# Editing an antibody Fv against a DUF5640 domain-containing protein

The target is a DUF5640 domain-containing protein from Flavobacteriaceae.

Target sequence: MNKTLILILTLLPLISFGQHLKYCESAKQVESYLSGQWRENNAESKTVYKYWFTKGKGHLSESEISENGEELIELEVQPFVEIIKYDGGFKIKFIYQYETWISELKYLNSSKLVLKRNGVETEFYKLYK

Starting Fv, with its heavy chain (HC) and light chain (LC) each numbered sequentially: VH: QVQLQESGPGLVKPSETLSLTCTVSGFSLDVGTFHWVRQAPGKGLEWLGVIYSVGVTTYNTPFTSRLTISVDTSKNQFSLKLSSVTAADTAVYYCARVGEEGKTHWGQGTLVTVSS VL: EIVLTQSPDFQSVTPKEKVTITCRASQSVRNYLHWYQQKPDQSPKLLIKHASTLASGIPSRFSGSGSGTDFTLTINSLEAEDAATYYCQQFYSKPTTFGQGTKLEIK

Folding the sequences together gives this model.
């Protein structure tokens, strides 16, 4: 009983843990976690990324933190955002007027986001009020 | 292999509507942005407008009252209609697609002459 | 709308020389600027993305630099096939706009 229980318990946590760390189950769940403000986990980055979803469309705005760190200066560029579910997880399309980016969603929860593009992973942490 | 091909009448009378179609092959219209750009003889490039894969359109300011860009996904085509044309609308008209990583594909262009 | 002013309007150049073309924006476009090449009777071709990133399939003799309002396209060793008109384009602010063009001819 104890050996069988340990084996089952070991498998169950690994399976559950992997799903929470790798992707959400639906595009709506991705939209929910992604909504809000994020910064790149890079001390030199001064860009704040804000996602929101409304009227069936996703949006991104980028703001730069001012030199004194007290203001956000919003850029005029605001791409549309689409969440694409596929058999291996999710991709995020960023549709700018004169370019489109597609990133693989590697990780998303309430505080951490990892996007992969051209073999490079970028980690973001969520900003809370 | 991505290809774009403009088609439509080469001659349009003043005050009529210029109508062009861009036929796209090698990808679907569900990714990227789809543009119309024109070039008057001996002049530079002039951006007319865009339709995003999500269906939103944006037009250059001088054309907002005369320009319509639309898509027909069943035919893998997007179109331009420019109403009330004058001789100033004589140009080579290009369609273009901007896709992943800014990869850009242009049609070969089609000359449209506005003359009575 | 943002006006892009290129310099020079025209330049006659010798093969293997270094060529520099500038683009000045009427207000900051950050790095949201592309460069295009258009050969006679051809459609435009993307050369440089985001001010400095070489587009796929473009020879390494082409490079771009700058941010904000001042941008430069450089051809380090001109080839005869580089005879063309070059355009900058900003896509920071709506509407997107092009510079007036710079025509390069081979001596």
């Amino acid at each position: 009983m104890n050996k069988t229980l340990i084996l089952i318990l070991t498998l169950l946590p690994l399976i559950s843990f992997g799903q929470h760390l790798k992707y959400c189950e639906s595009a709506k769940q991705v939209e929910s976690y992604l909504s809000g403000q994020w910064r790149e986990n890079n001390a030199e980055s001064k860009t704040v990324y804000k996602y929101w979803f409304t009227k069936g469309k996703g949006h991104l705005s980028e703001s730069e933190i001012s030199e004194n760190g007290e203001e956000l200066i919003e850029l005029e560029v605001q791409p549309f955002v689409e969440i694409i579910k596929y058999d291996g997880g999710f991709k995020i399309k960023f549709i700018y007027q004169y370019e489109t980016w597609i990133s693989e969603l590697k990780y998303l929860n309430s505080s951490k986001l990892v996007l992969k593009r051209n073999g490079v992973e970028t980690e973001f942490y969520k900003l809370y009020k | 292999q991505v290809q774009l091909q403009e088609s439509g009448p080469g001659l349009v009378k003043p005050s009529e509507t210029l109508s062009l179609t861009c036929t796209v092959s090698g990808f679907s219209l569900d990714v990227g942005t789809f543009h119309w750009v024109r070039q008057a003889p001996g002049k530079g490039l002039e951006w007319l407008g865009v339709i995003y894969s999500v269906g939103v359109t944006t037009y250059n300011t001088p054309f907002t009252s005369r320009l319509t860009i639309s898509v027909d996904t069943s035919k893998n085509q997007f179109s331009l209609k420019l109403s009330s044309v004058t001789a100033a609308d004589t140009a080579v008209y290009y369609c273009a697609r901007v896709g992943e990583e800014g990869k850009t594909h242009w049609g070969q262009g089609t000359l449209v002459t506005v003359s009575s | 709308e943002i006006v892009l002013t290129q310099s020079p309007d025209f330049q006659s150049v010798t093969p293997k020389e270094k060529v520099t073309i500038t683009c000045r924006a009427s207000q900051s476009v950050r790095n949201y600027l592309h460069w295009y090449q258009q050969k006679p009777d051809q459609s435009p071709k993307l050369l440089i993305k985001h001010a400095s990133t070489l587009a796929s399939g473009i020879p390494s003799r082409f490079s771009g630099s700058g941010s904000g309002t001042d941008f430069t396209l450089t051809i380090n060793s001109l080839e005869a096939e580089d005879a063309a008109t070059y355009y900058c384009q900003q896509f920071y602010s709506k509407p997107t706009t092009f510079g007036q063009g710079t025509k390069l001819e081979i001596k």

Every structure here, and every verdict on binding, comes from computation rather than measurement.

## 1. HC Y52I + HC E101T + LC F91M

How does HC Y52I + HC E101T + LC F91M compare with the starting design? It probably underperforms.

Originally, HC Y52 lies against target F80, I95 and Q97, HC E101 meets target T100 and W101, and LC F91 rests on target Y98. The variant cannot be placed reliably on the target. Losing two aromatic rings may cost packing, but no single edit can be blamed.

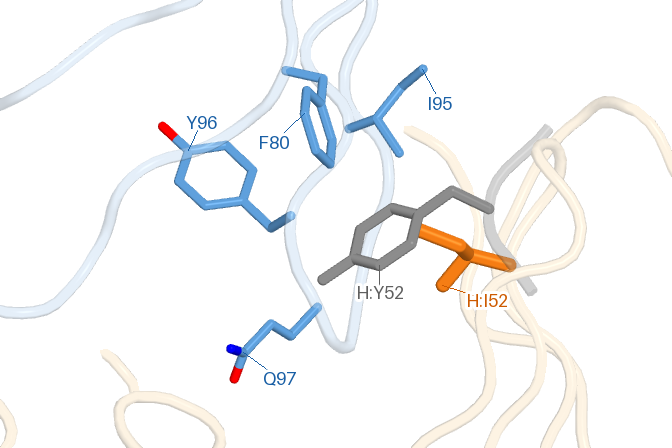
HC Y52I near target F80, I95 and Q97, with the old side chain gray, the new one orange and target residues blue. Throughout, dashed lines are the polar contacts of just the one model drawn; some don't hold up in repeat predictions, and the text doesn't count them.

## 2. HC V54L

Does HC V54L make the antibody bind better? No, it is predicted to bind worse.

The valine sits against target F80 and E82, both on a strand. Leucine is longer and branches farther from the backbone, which may fit poorly here, though its contacts are uncertain.

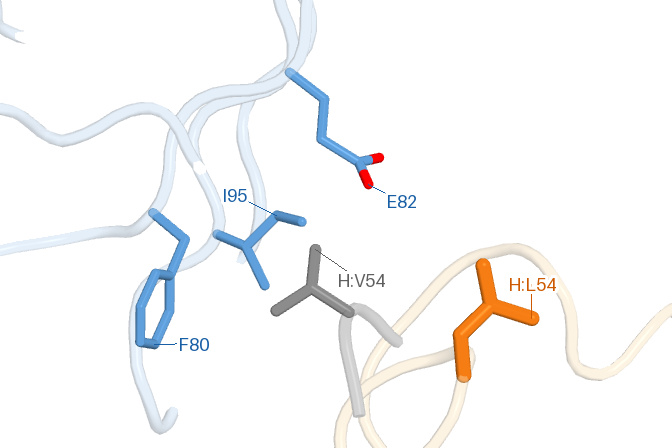
HC V54L, laid onto the earlier design's pose, near target F80, E82 and I95.

## 3. HC E101V

In what direction, if any, would HC E101V move binding? Downward, by prediction.

This CDR-H3 glutamate forms a backbone-to-backbone hydrogen bond with target T100 and leans on target W101. Valine could in principle keep that bond, so the loss may reflect side-chain reach or charge. No dependable model of the complex settles it.

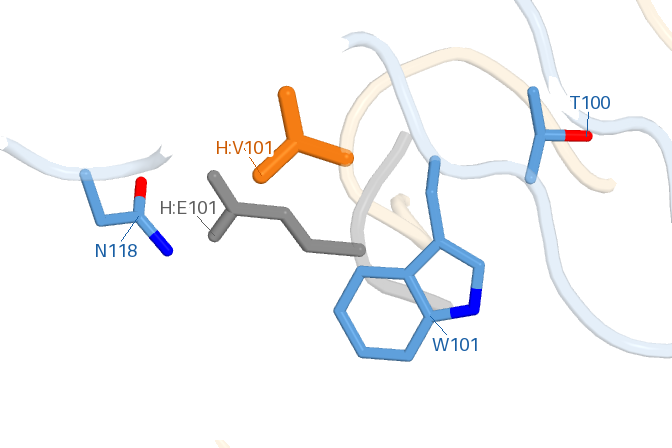
HC E101V, overlaid on the earlier design's pose, near target T100, W101 and N118.

## 4. HC E100D

How does HC E100D fare against the working design, still the starting Fv? It probably falls short.

The glutamate rests against target I102. Aspartate keeps the charge but is one carbon shorter, so it may offer less packing surface. Its position remains unresolved.

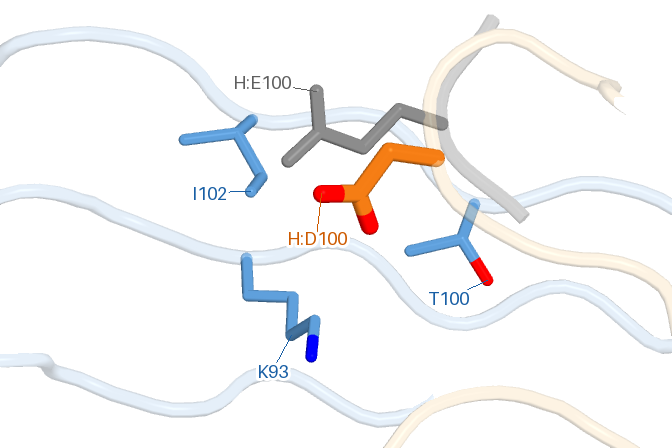
HC E100D beside target K93, T100 and I102.

## 5. HC E101I

Does HC E101I improve binding? No, predicted binding drops.

Whether the contacts with target T100 and W101 survive is unclear, since the variant has no trustworthy placement. Like threonine and valine, isoleucine is uncharged and branches next to the backbone, and either feature could be the trouble.

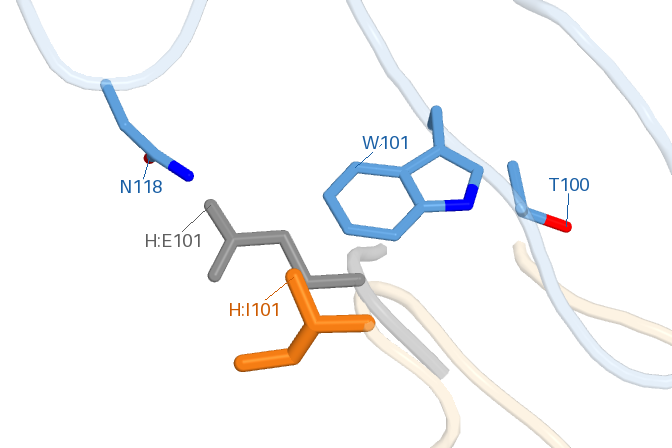
HC E101I beside target T100, W101 and N118.

## 6. HC Y52F + HC V56S + HC T58L

Which way would HC Y52F + HC V56S + HC T58L move binding? The prediction points down.

All three sit in CDR-H2, where HC Y52 covers target F80, I95 and Q97, HC V56 meets target K57 and F80, and HC T58 grazes target Q97. The edits remove a ring hydroxyl, shrink a hydrophobic contact and add bulk. Without a reliable structure or separate tests, their effects cannot be untangled.

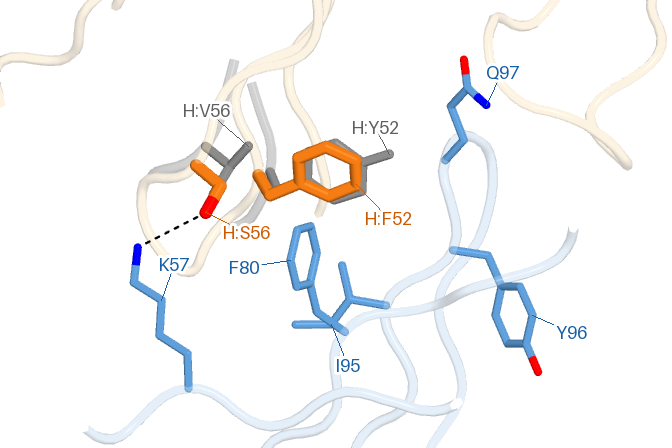
HC Y52F and HC V56S near target K57, F80, I95 and Q97.

## 7. HC D30N

How does HC D30N measure up to the working design? It probably does worse.

This CDR-H1 aspartate has a backbone hydrogen bond to target K93. Asparagine is similar in size but neutral, so attraction to the lysine may be lost, although the variant's contacts are too uncertain to confirm that.

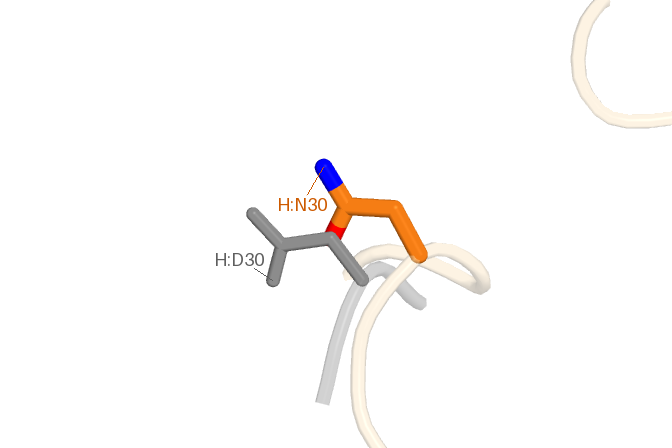
HC D30N, with no target residue close enough to be drawn.

## 8. HC Y52H

Does HC Y52H strengthen binding? No, it is expected to weaken it.

Histidine keeps a ring, but a smaller, more polar one, and no convincing bound arrangement emerges. The patch formed by target F80, I95 and Q97 seems to prefer tyrosine's broad face.

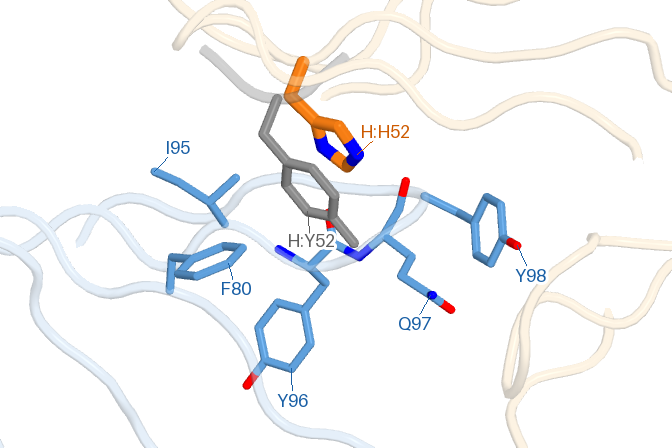
HC Y52H near target F80, I95, Q97 and Y98.

## 9. HC V54I

Where would HC V54I take binding? Upward, according to the prediction.

Valine contacts target F80 and E82, whereas isoleucine contacts target F80 and K57. Since leucine, of equal size, does worse, shape seems to matter: isoleucine adds a carbon while keeping valine's branch point. The edit enters the working design.

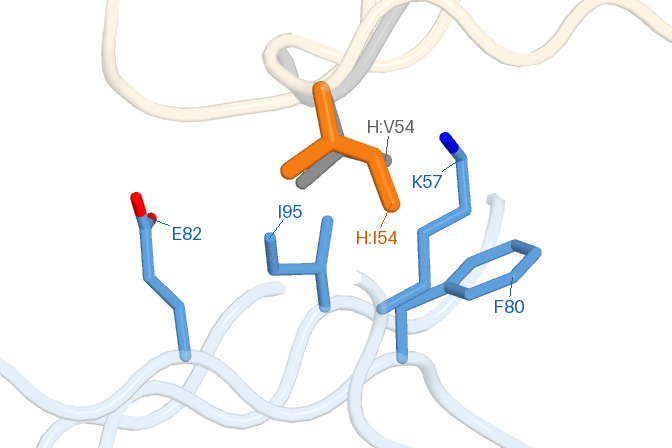
HC V54I among target K57, F80, E82 and I95.

## 10. HC V31I

How does adding HC V31I compare with the new working design? It probably outperforms it.

In CDR-H1, valine only brushes target K93, while isoleucine also reaches target T100 and I102. These contacts are light, but the extra carbon may help cover this strand surface. The edit is carried forward with HC V54I.

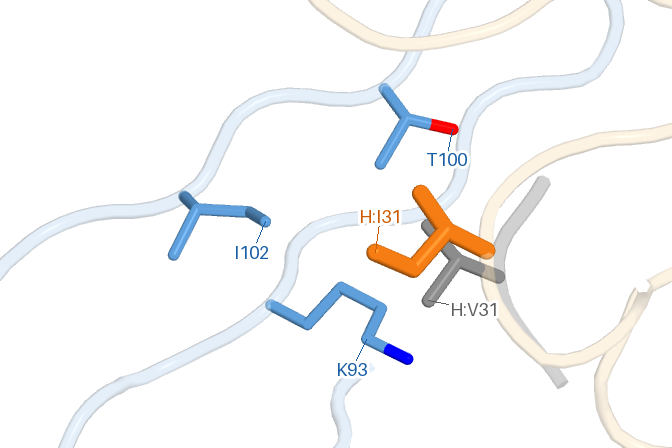
HC V31I beside target K93, T100 and I102.

## 11. HC I31V + HC V56S + HC T104I

Does HC I31V + HC V56S + HC T104I help? No, predicted binding is far worse.

HC V31 loses touch with target T100 and I102. HC S56 stays against target F80 but trades packing with target K57 for a hydrogen bond. HC I104 gains contact with target Y98, and LC Y92 with target L75. Lost hydrophobic coverage may outweigh these gains, but the contacts do not readily explain so large a fall.

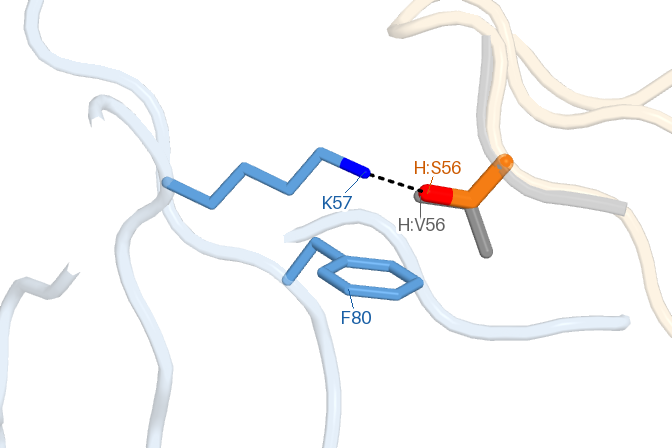
HC V56S beside target K57 and F80.

## 12. HC G102Y

In what direction would HC G102Y shift binding? Steeply downward, as computed.

This CDR-H3 glycine skims target Y98, E99 and T100. Tyrosine may crowd them or disfavor a loop shape that glycine allows. Both are inferences, as the variant cannot be positioned with confidence.

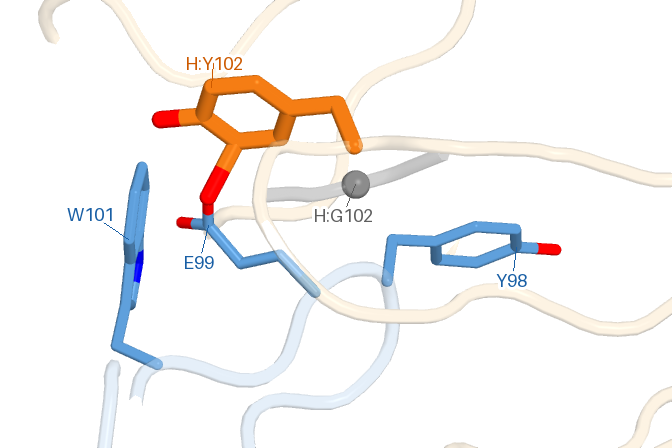
HC G102Y near target Y98, E99 and W101.

## 13. HC E101K

How does HC E101K stand against the working design? It probably underperforms.

Lysine keeps the backbone bond to target T100 and the packing with target W101, and LC Y92 gains contact with target V77, so the contacts do not explain the loss. Every replacement tried here removes a negative charge, which suggests that the charge matters.

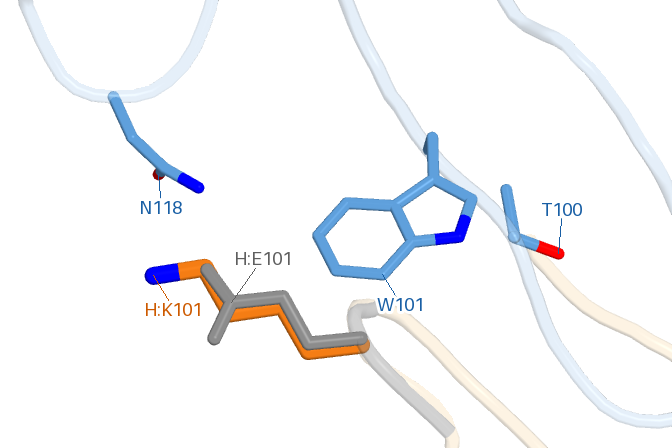
HC E101K beside target T100, W101 and N118.

## 14. HC T104L + LC P95L + LC T96S

Does HC T104L + LC P95L + LC T96S make a better binder? Yes, predicted binding goes up.

Neither HC position 104 nor LC position 95 holds a steady target contact, before or after. LC T96 presses against target Y98, whereas serine only grazes target Q97 and Y98.

Elsewhere, HC I31 settles onto target T100 and I102, and HC I54 gains a backbone hydrogen bond to target K57. HC G99 loses its backbone bond to target T100, HC E101 its packing with target W101, and LC H50 its hydrogen bond to target E99. The loops may be reseating, but no one edit can take the credit. All three are kept.

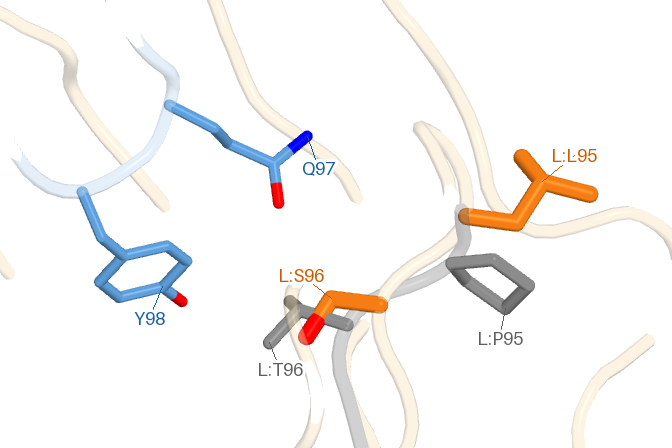
LC T96S and LC P95L near target Q97 and Y98.

## What does this target want from a binder?

The best design overall carries HC V31I + HC V54I + HC T104L + LC P95L + LC T96S. It is predicted to bind far better than the start, with a confidently modelled interface.

Final sequence: VH: QVQLQESGPGLVKPSETLSLTCTVSGFSLDIGTFHWVRQAPGKGLEWLGVIYSIGVTTYNTPFTSRLTISVDTSKNQFSLKLSSVTAADTAVYYCARVGEEGKLHWGQGTLVTVSS VL: EIVLTQSPDFQSVTPKEKVTITCRASQSVRNYLHWYQQKPDQSPKLLIKHASTLASGIPSRFSGSGSGTDFTLTINSLEAEDAATYYCQQFYSKLSTFGQGTKLEIK

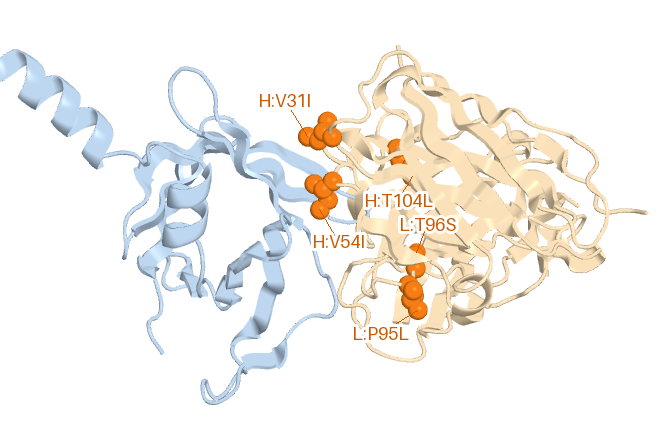
The final complex, with the target pale blue, the binder pale orange and side chains that differ from the start as orange spheres.

In the model, target loop residues Q97 and Y98 are central. HC T33 and HC H35 hydrogen-bond to the backbone of target Q97. Target Y98 has hydrophobic neighbors in HC V98 and LC F91, and hydrogen bonds with HC H35 and LC Q89. Aromatic LC Y32 and LC Y92 cover the target's L75 to V77 loop, and LC R30 forms a salt bridge with target E64. None of these binder positions is tested alone.

Around target F80, the predictions favor HC Y52 alongside hydrophobic side chains that branch next to the backbone, HC I54 and HC V56. Over target K93, T100 and I102, they favor the longer reach of HC I31. They also favor keeping acidic HC D30, E100 and E101 and the tiny HC G102, and they support HC L104, LC L95 and LC S96 only as a set.

They argue against leucine at HC 54, histidine at HC 52, a shorter side chain at HC 100, a bulky ring at HC 102, and giving up the negative charge at HC 30 or 101.